# A nanobody against a DUF1819 family protein

Let's begin with the surface our nanobody covers. It belongs to a DUF1819 family protein from Coriobacteriia, and it is mostly helices with short loops, mixing charged side chains with greasy ones. All structures and binding effects here are computed estimates, and it would take experiments to confirm them.

Here is the target: MTGNERQKYSLSFTSIGARRLETAEVARAFVETSDWAEVRRRIVEDDIISLNKESTRKRVGAEIIKRLKMLDADELAFLADAIDDDQLAMTWLAICRTYQVLYSFSTDVVAARFSNMVPDVPRTAWAAFVDEQSVDHPELSRLTEKSLKQLEFRAFGMLRECRLLDNAGNITPLYPSLRFADLIRERAPQDIELFPKAGVLL

And here is the starting nanobody: QVQLVESGGGLVRTGGSLRLSCAASGSTSGILAVKWYRQAPGLQREWIATIPTNPGPRYASSVEGRFTGSRENEETVYLYLNNLEPEDTAVYYCEVILSDTVDDYWGQGTQVTVSS

Predicted structure:
Amino acid sequence: MTGNERQKYSLSFTSIGARRLETAEVARAFVETSDWAEVRRRIVEDDIISLNKESTRKRVGAEIIKRLKMLDADELAFLADAIDDDQLAMTWLAICRTYQVLYSFSTDVVAARFSNMVPDVPRTAWAAFVDEQSVDHPELSRLTEKSLKQLEFRAFGMLRECRLLDNAGNITPLYPSLRFADLIRERAPQDIELFPKAGVLL
Amino acid sequence: QVQLVESGGGLVRTGGSLRLSCAASGSTSGILAVKWYRQAPGLQREWIATIPTNPGPRYASSVEGRFTGSRENEETVYLYLNNLEPEDTAVYYCEVILSDTVDDYWGQGTQVTVSS
Repeated sequence: MTGNERQKYSLSFTSIGARRLETAEVARAFVETSDWAEVRRRIVEDDIISLNKESTRKRVGAEIIKRLKMLDADELAFLADAIDDDQLAMTWLAICRTYQVLYSFSTDVVAARFSNMVPDVPRTAWAAFVDEQSVDHPELSRLTEKSLKQLEFRAFGMLRECRLLDNAGNITPLYPSLRFADLIRERAPQDIELFPKAGVLL
Repeated sequence: QVQLVESGGGLVRTGGSLRLSCAASGSTSGILAVKWYRQAPGLQREWIATIPTNPGPRYASSVEGRFTGSRENEETVYLYLNNLEPEDTAVYYCEVILSDTVDDYWGQGTQVTVSS
């Protein structure tokens, strides 16, 4: 990665969790319409993500659209039809492309610990990661203790929702399809590093 | 809040090269990626490249190996068009993806014309 790693992190991932089922439904809507404005209308007016309140549909829908805009056309098409571990992997990919702090945690801590036969990701690993990242990302240093705990809580929550951690904090690799692996290797091979390597990702 | 200006288009012969630029101004601190599209007369807009802040660029199959994207800085992205063919004739657009909004931000486009 040759980009400026000192660019300010967006930390707004705390709003909704991973939302893998809603994410797939929104991806399907975009594949059908090729129009994010129409997708927003379907989310809010036609309630395609099945949430009771309009304000919640607006908030959840906006975040999912933001994440999905970080996927390319063929990745969105793949996600629209994805099930099981393919759906989880694409959801986590979209999240990590949106939130670079999570990208770095996934590659440098979660996947790296798995490669080194370290079975778990404790809170202290998150704390050490945040301390290390604060050198180049002063926005992390400015957070209150409460805000830091909120980030930790949501990051681990999303990892569990994507089944990259179990309830005990042990790393559980995904087993996506060969189609997933081929798509990512052809398009963006370094994104494979987001995932604990198992099965076709080896 | 963000304005985009594409530039660098023009007339070039088959096999030629151009450098397009996408310059953003305004509230640009939250740019996640710049996407490039093109639209030939009578056709639908086609995605061709994504240049994210991190990690590196991604390309559609139709342009891979011939087009290269790079970031000059947070506000300026280049797209190098090499080995151009008449099929590459189109208006080229950039779009910015922002962390703070889902609103669509597009430039006005820059014309690329490839002659035989």

Numbering runs sequentially along each chain, with no antibody scheme. At each step, a script makes substitutions in the best nanobody so far, which we call the baseline.

## 1. R58W/V102Q

We start with R58W in CDR2 and V102Q in CDR3, and by the model this design is far less likely to bind. Binder R58 forms a salt bridge with target D72 and a hydrogen bond to the target's M70 backbone, and tryptophan keeps neither. Glutamine gives up the backbone hydrogen bonds from binder 102 to target R40 and K69. Either substitution could be responsible.

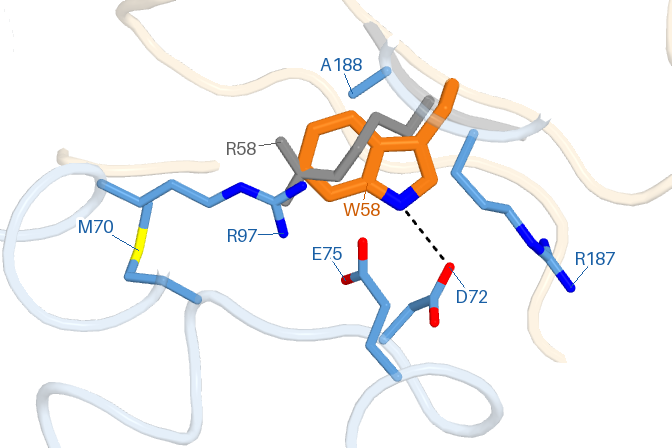
R58W near target M70, D72 and R97, with the old side chain gray, the new one orange and target residues blue. In every panel, a dashed line is a polar contact in that particular model; the text goes by what most predictions agree on, which may be fewer bonds.

## 2. P52N

P52N, in CDR2, lowers the modelled likelihood of binding. The proline has no lasting contact with the target, whereas asparagine rests against target M70. But nearby contacts shift, and binder T50 loses its hydrogen bond to target D72. Proline's rigid ring may be shaping the loop.

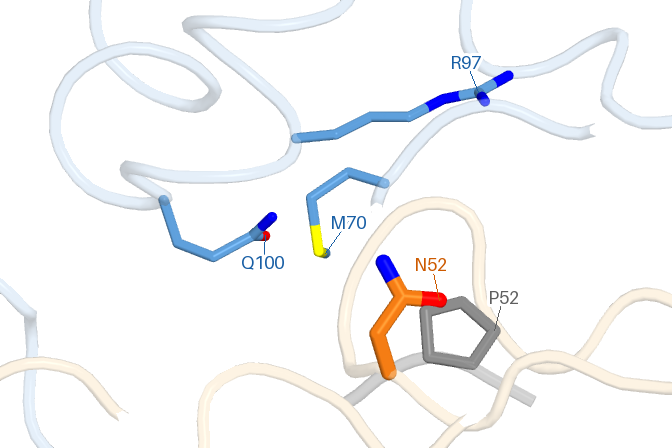
P52N with target M70, R97 and Q100.

## 3. T53V

Next door, T53V leaves the design about as likely to bind, by the model. Valine still lies against target Q7 but lacks threonine's hydrogen bond to it, and binder N54 loses its bond to target Q100. Neither bond seems to count for much here. We keep threonine.

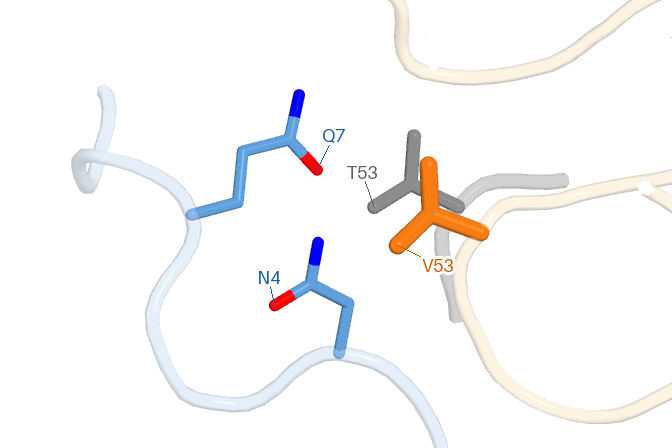
T53V beside target N4 and Q7.

## 4. N54Y

With N54Y, also in CDR2, the model finds binding far more likely. Asparagine contacts only target Q100. Tyrosine hydrogen-bonds to the backbone of target C96, R97, Y99 and Q100, and packs against R97, Q100 and Y103. Its ring probably fills space while carrying a hydroxyl to exposed backbone. This becomes our baseline.

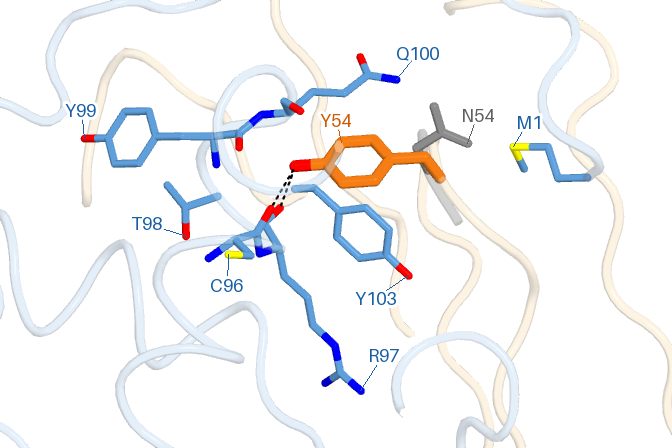
N54Y with target C96 through Q100, and Y103.

## 5. S99A

S99A, in CDR3, makes no real difference to the modelled chance of binding. This position bonds to target K66 through its own backbone, which alanine does just as well. Serine stays.

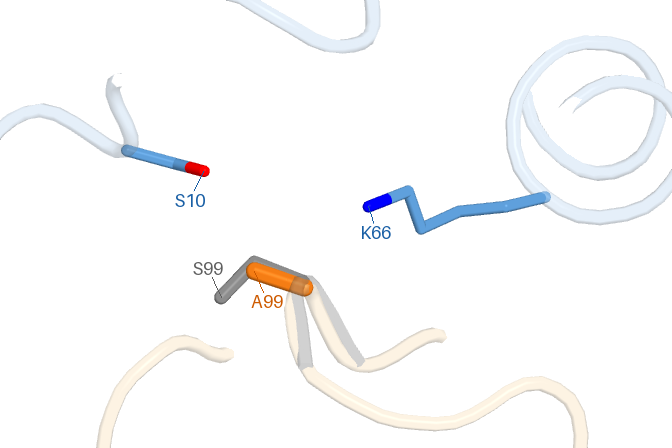
S99A near target S10 and K66.

## 6. L32V/E95D

Pair L32V in CDR1 with E95D in CDR3, and the nanobody is less likely to bind, by the model. Leucine sits against target M70 and T98, while the shorter valine only grazes M70. Aspartate loses glutamate's faint contact with target K69. Lost hydrophobic packing is a plausible cause, though we cannot separate the substitutions.

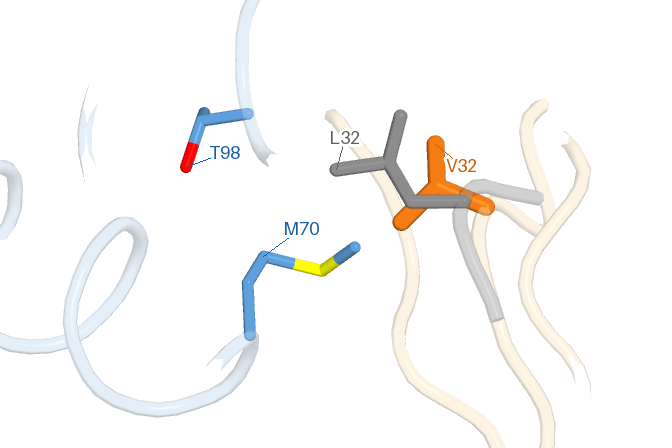
L32V with target M70 and T98.

## 7. T53V

T53V returns, now alongside binder Y54, and the predicted likelihood of binding again holds steady. Threonine only brushes target Q7 in this baseline, and valine's closer packing brings no evident benefit. We leave it behind.

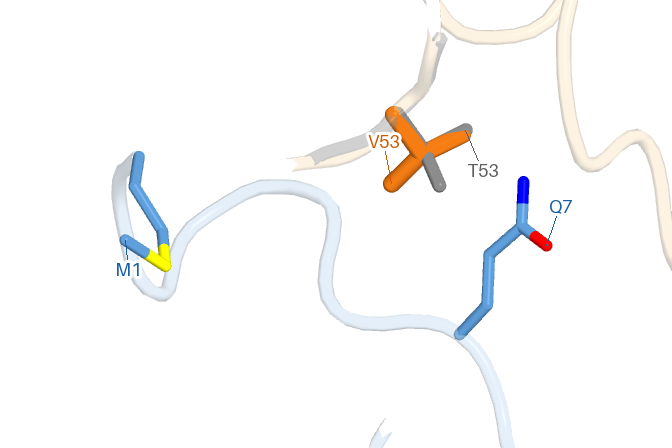
T53V near target M1 and Q7.

## 8. D104T

The model rates D104T, in CDR3, less likely to bind. A salt bridge to target K69 becomes a hydrogen bond from a neutral side chain. That suggests the negative charge itself matters beside this lysine.

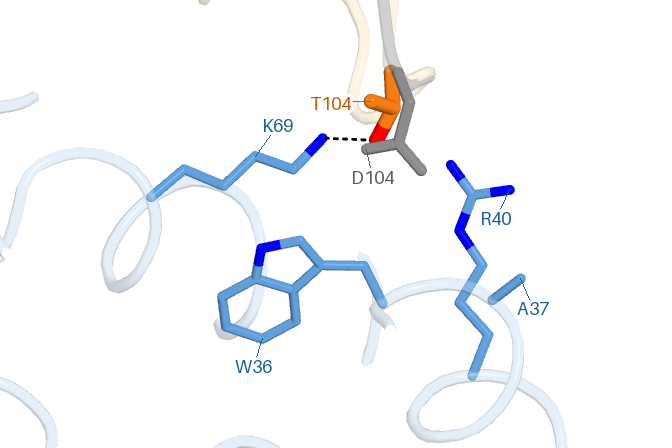
D104T with target R40 and K69.

## 9. R58K/Y59K

Now take R58K/Y59K in CDR2: binding is predicted to be much less likely. Neither lysine holds on to the target, and binder Y54 loses its bonds to target C96 and R97. Lysine keeps arginine's charge but lacks its flat, branched hydrogen-bonding tip. That may matter, although Y59K, which removes a light touch on target R187, could contribute too.

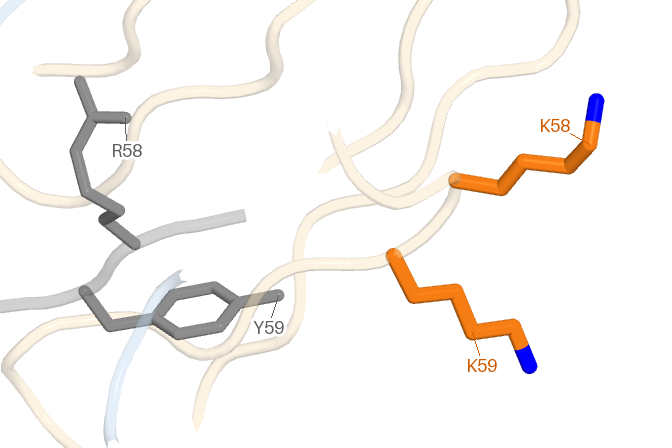
R58K/Y59K, with the old binder laid onto the new pose and no target residue close enough to draw.

## 10. Y54L

Y54L makes the design far less likely to bind, by the model. Tyrosine's bonds to the target backbone vanish, and leucine hardly reaches target Q100. A greasy side chain alone seems insufficient here.

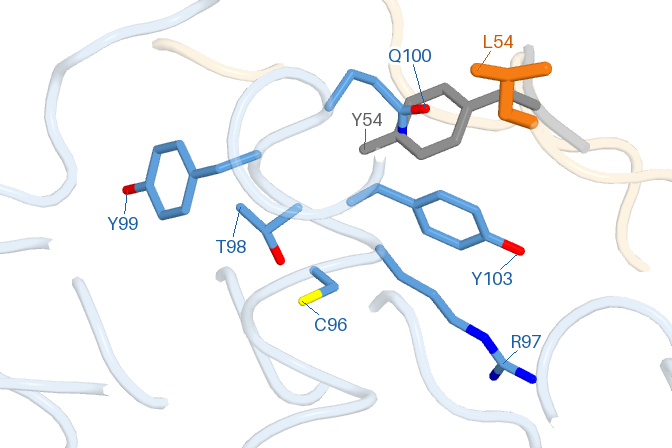
Y54L with target C96 through Q100, and Y103.

## 11. T50K/V102I

For T50K in CDR2 with V102I in CDR3, the modelled chance of binding drops sharply. In the baseline, binder T50 bonds to target D72, and binder V102 nestles against target A62, I65 and K66. Both replacements are larger, so crowding is conceivable, but the model cannot place this nanobody reliably and we have no new contacts to read.

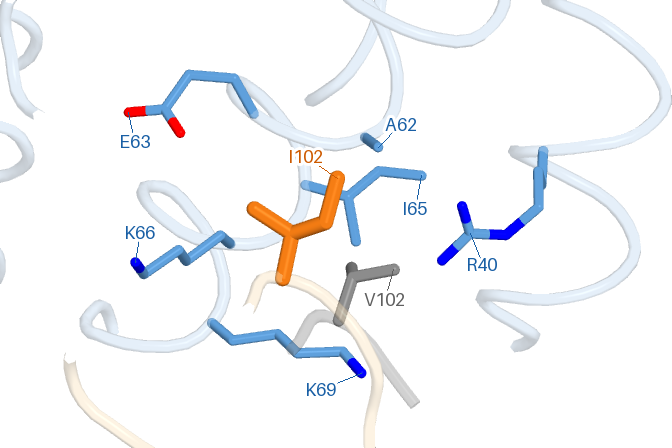
V102I with target A62, I65, K66 and K69.

## 12. P57G

After P57G, in CDR2, the model considers binding far less likely. The proline has no persistent target contact, and glycine merely skims target R187. Yet binder Y54 loses its bonds to target C96 and R97, and binder L32 leaves target T98. A more flexible loop may position its contacts less well.

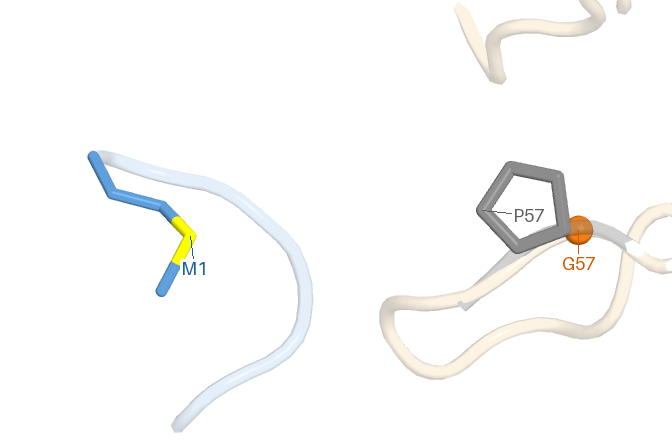
P57G with target M1.

## 13. K35R

K35R, in CDR1, is less likely to bind, according to the model. Arginine keeps lysine's hydrogen bonds to the backbone of target K69 and L71, and even adds a salt bridge to target D72. These contacts do not explain the decline.

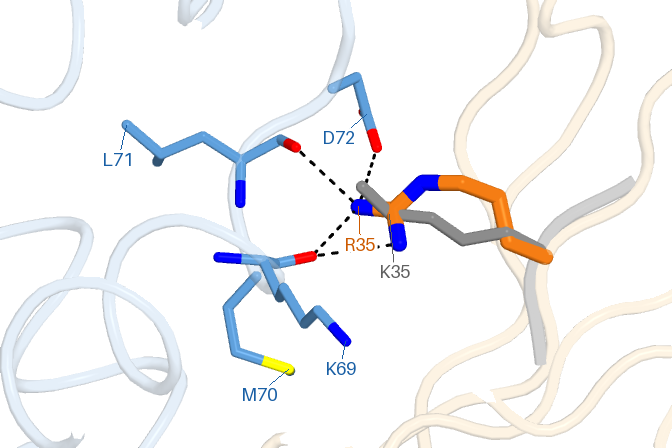
K35R beside target K69, M70, L71 and D72.

## 14. Y54R

With Y54R, predicted binding becomes much less likely. Arginine lies against target Q100 and Y103 but makes none of tyrosine's bonds to the target backbone. Binder D104 gains a salt bridge to target R40, which does not make up the difference. Length and polarity apparently cannot replace tyrosine's geometry.

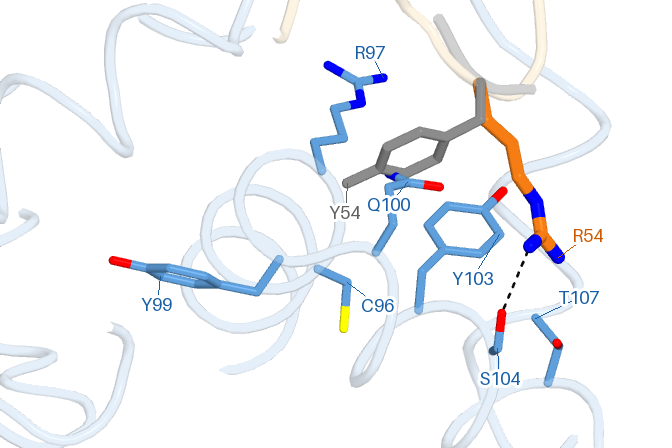
Y54R with target C96, R97, Q100 and Y103.

## 15. Y54L/S99D

Combining Y54L with S99D gives a design that is less likely to bind, by the model. Leucine again lacks tyrosine's network and contacts only target Q100. Aspartate adds a salt bridge to target K66 and a hydrogen bond to target S10. The decline is milder than with Y54L alone, so S99D appears to compensate in part.

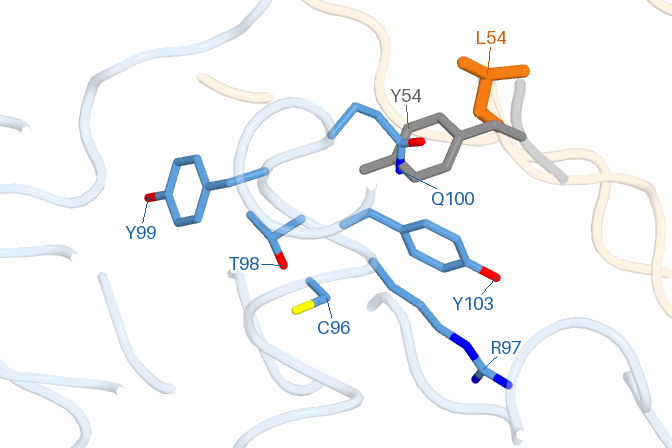
Y54L with target R97, Y99, Q100 and Y103.

## 16. V34M/V102A

V34M in CDR1 with V102A in CDR3 is more likely to bind, by the model. Binder position 34 makes no sustained target contact before or after. Alanine keeps valine's packing and its backbone bond to target K69, and adds one to target R40. Binder D103 now bonds through its backbone to target K69, and binder D104 forms a salt bridge with target R40. A smaller side chain may let CDR3 settle closer, but methionine could also help indirectly. Both enter the baseline.

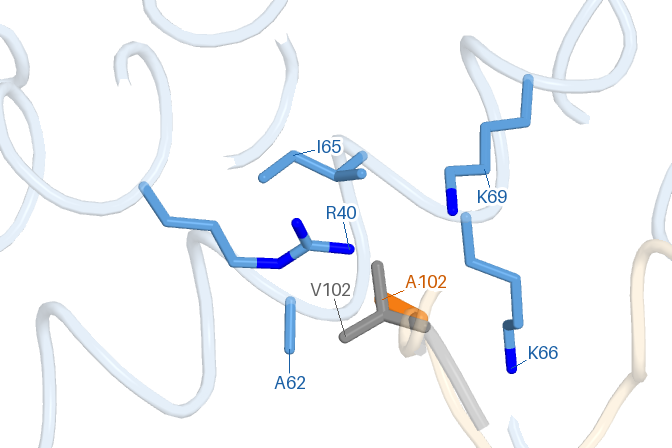
V102A with target R40, A62, I65, K66 and K69.

## 17. T50Y/S99Y

T50Y/S99Y leaves the nanobody far less likely to bind, in the model's estimate. Bulky rings replace small residues that bond to target D72 and K66, respectively. The model finds no trustworthy placement, so crowding remains a guess.

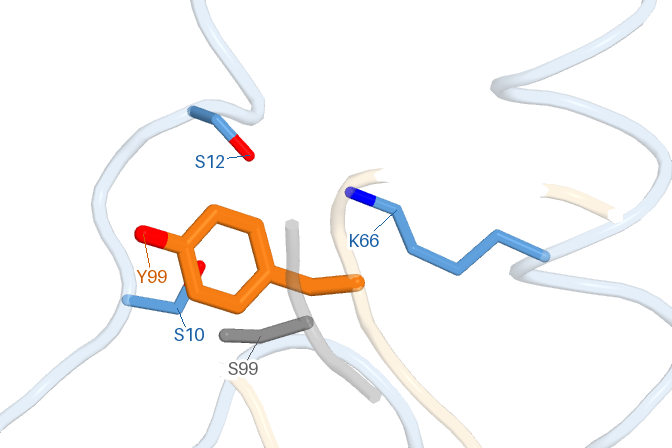
S99Y near target S10, S12 and K66.

## What this target wants

Our best design comes from step 16 and carries V34M/N54Y/V102A. By the model, it is far more likely to bind than the starting nanobody, and its interface is predicted with confidence.

Here is its sequence: QVQLVESGGGLVRTGGSLRLSCAASGSTSGILAMKWYRQAPGLQREWIATIPTYPGPRYASSVEGRFTGSRENEETVYLYLNNLEPEDTAVYYCEVILSDTADDYWGQGTQVTVSS

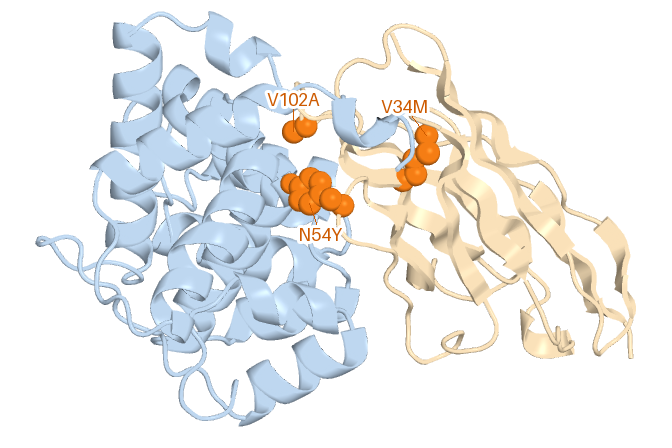
The whole final complex, with the target pale blue, the binder pale orange and side chains that differ from the start as orange spheres.

So what do the predictions favor? Above all, they favor tyrosine at binder 54, bonding to the target backbone around C96 to Q100. Asparagine, leucine and arginine all fall well short.

Around target K69 to D72, they favor the binder's K35, T50 and R58 for polar contacts, with L32, A33 and I97 covering target M70. In CDR3, they favor a negative charge at 104, facing target R40 and K69, and a small residue at 102, with its backbone bonding to that same pair. The evidence for binder 32, 50, 58 and 102 comes from paired substitutions, so hold it more loosely.

Binder 53 tolerates valine, and binder 99 tolerates alanine. The predictions argue against enlarging binder 35, 50 or 102, and against replacing binder prolines 52 and 57, which seem to support the interface without steadily touching the target.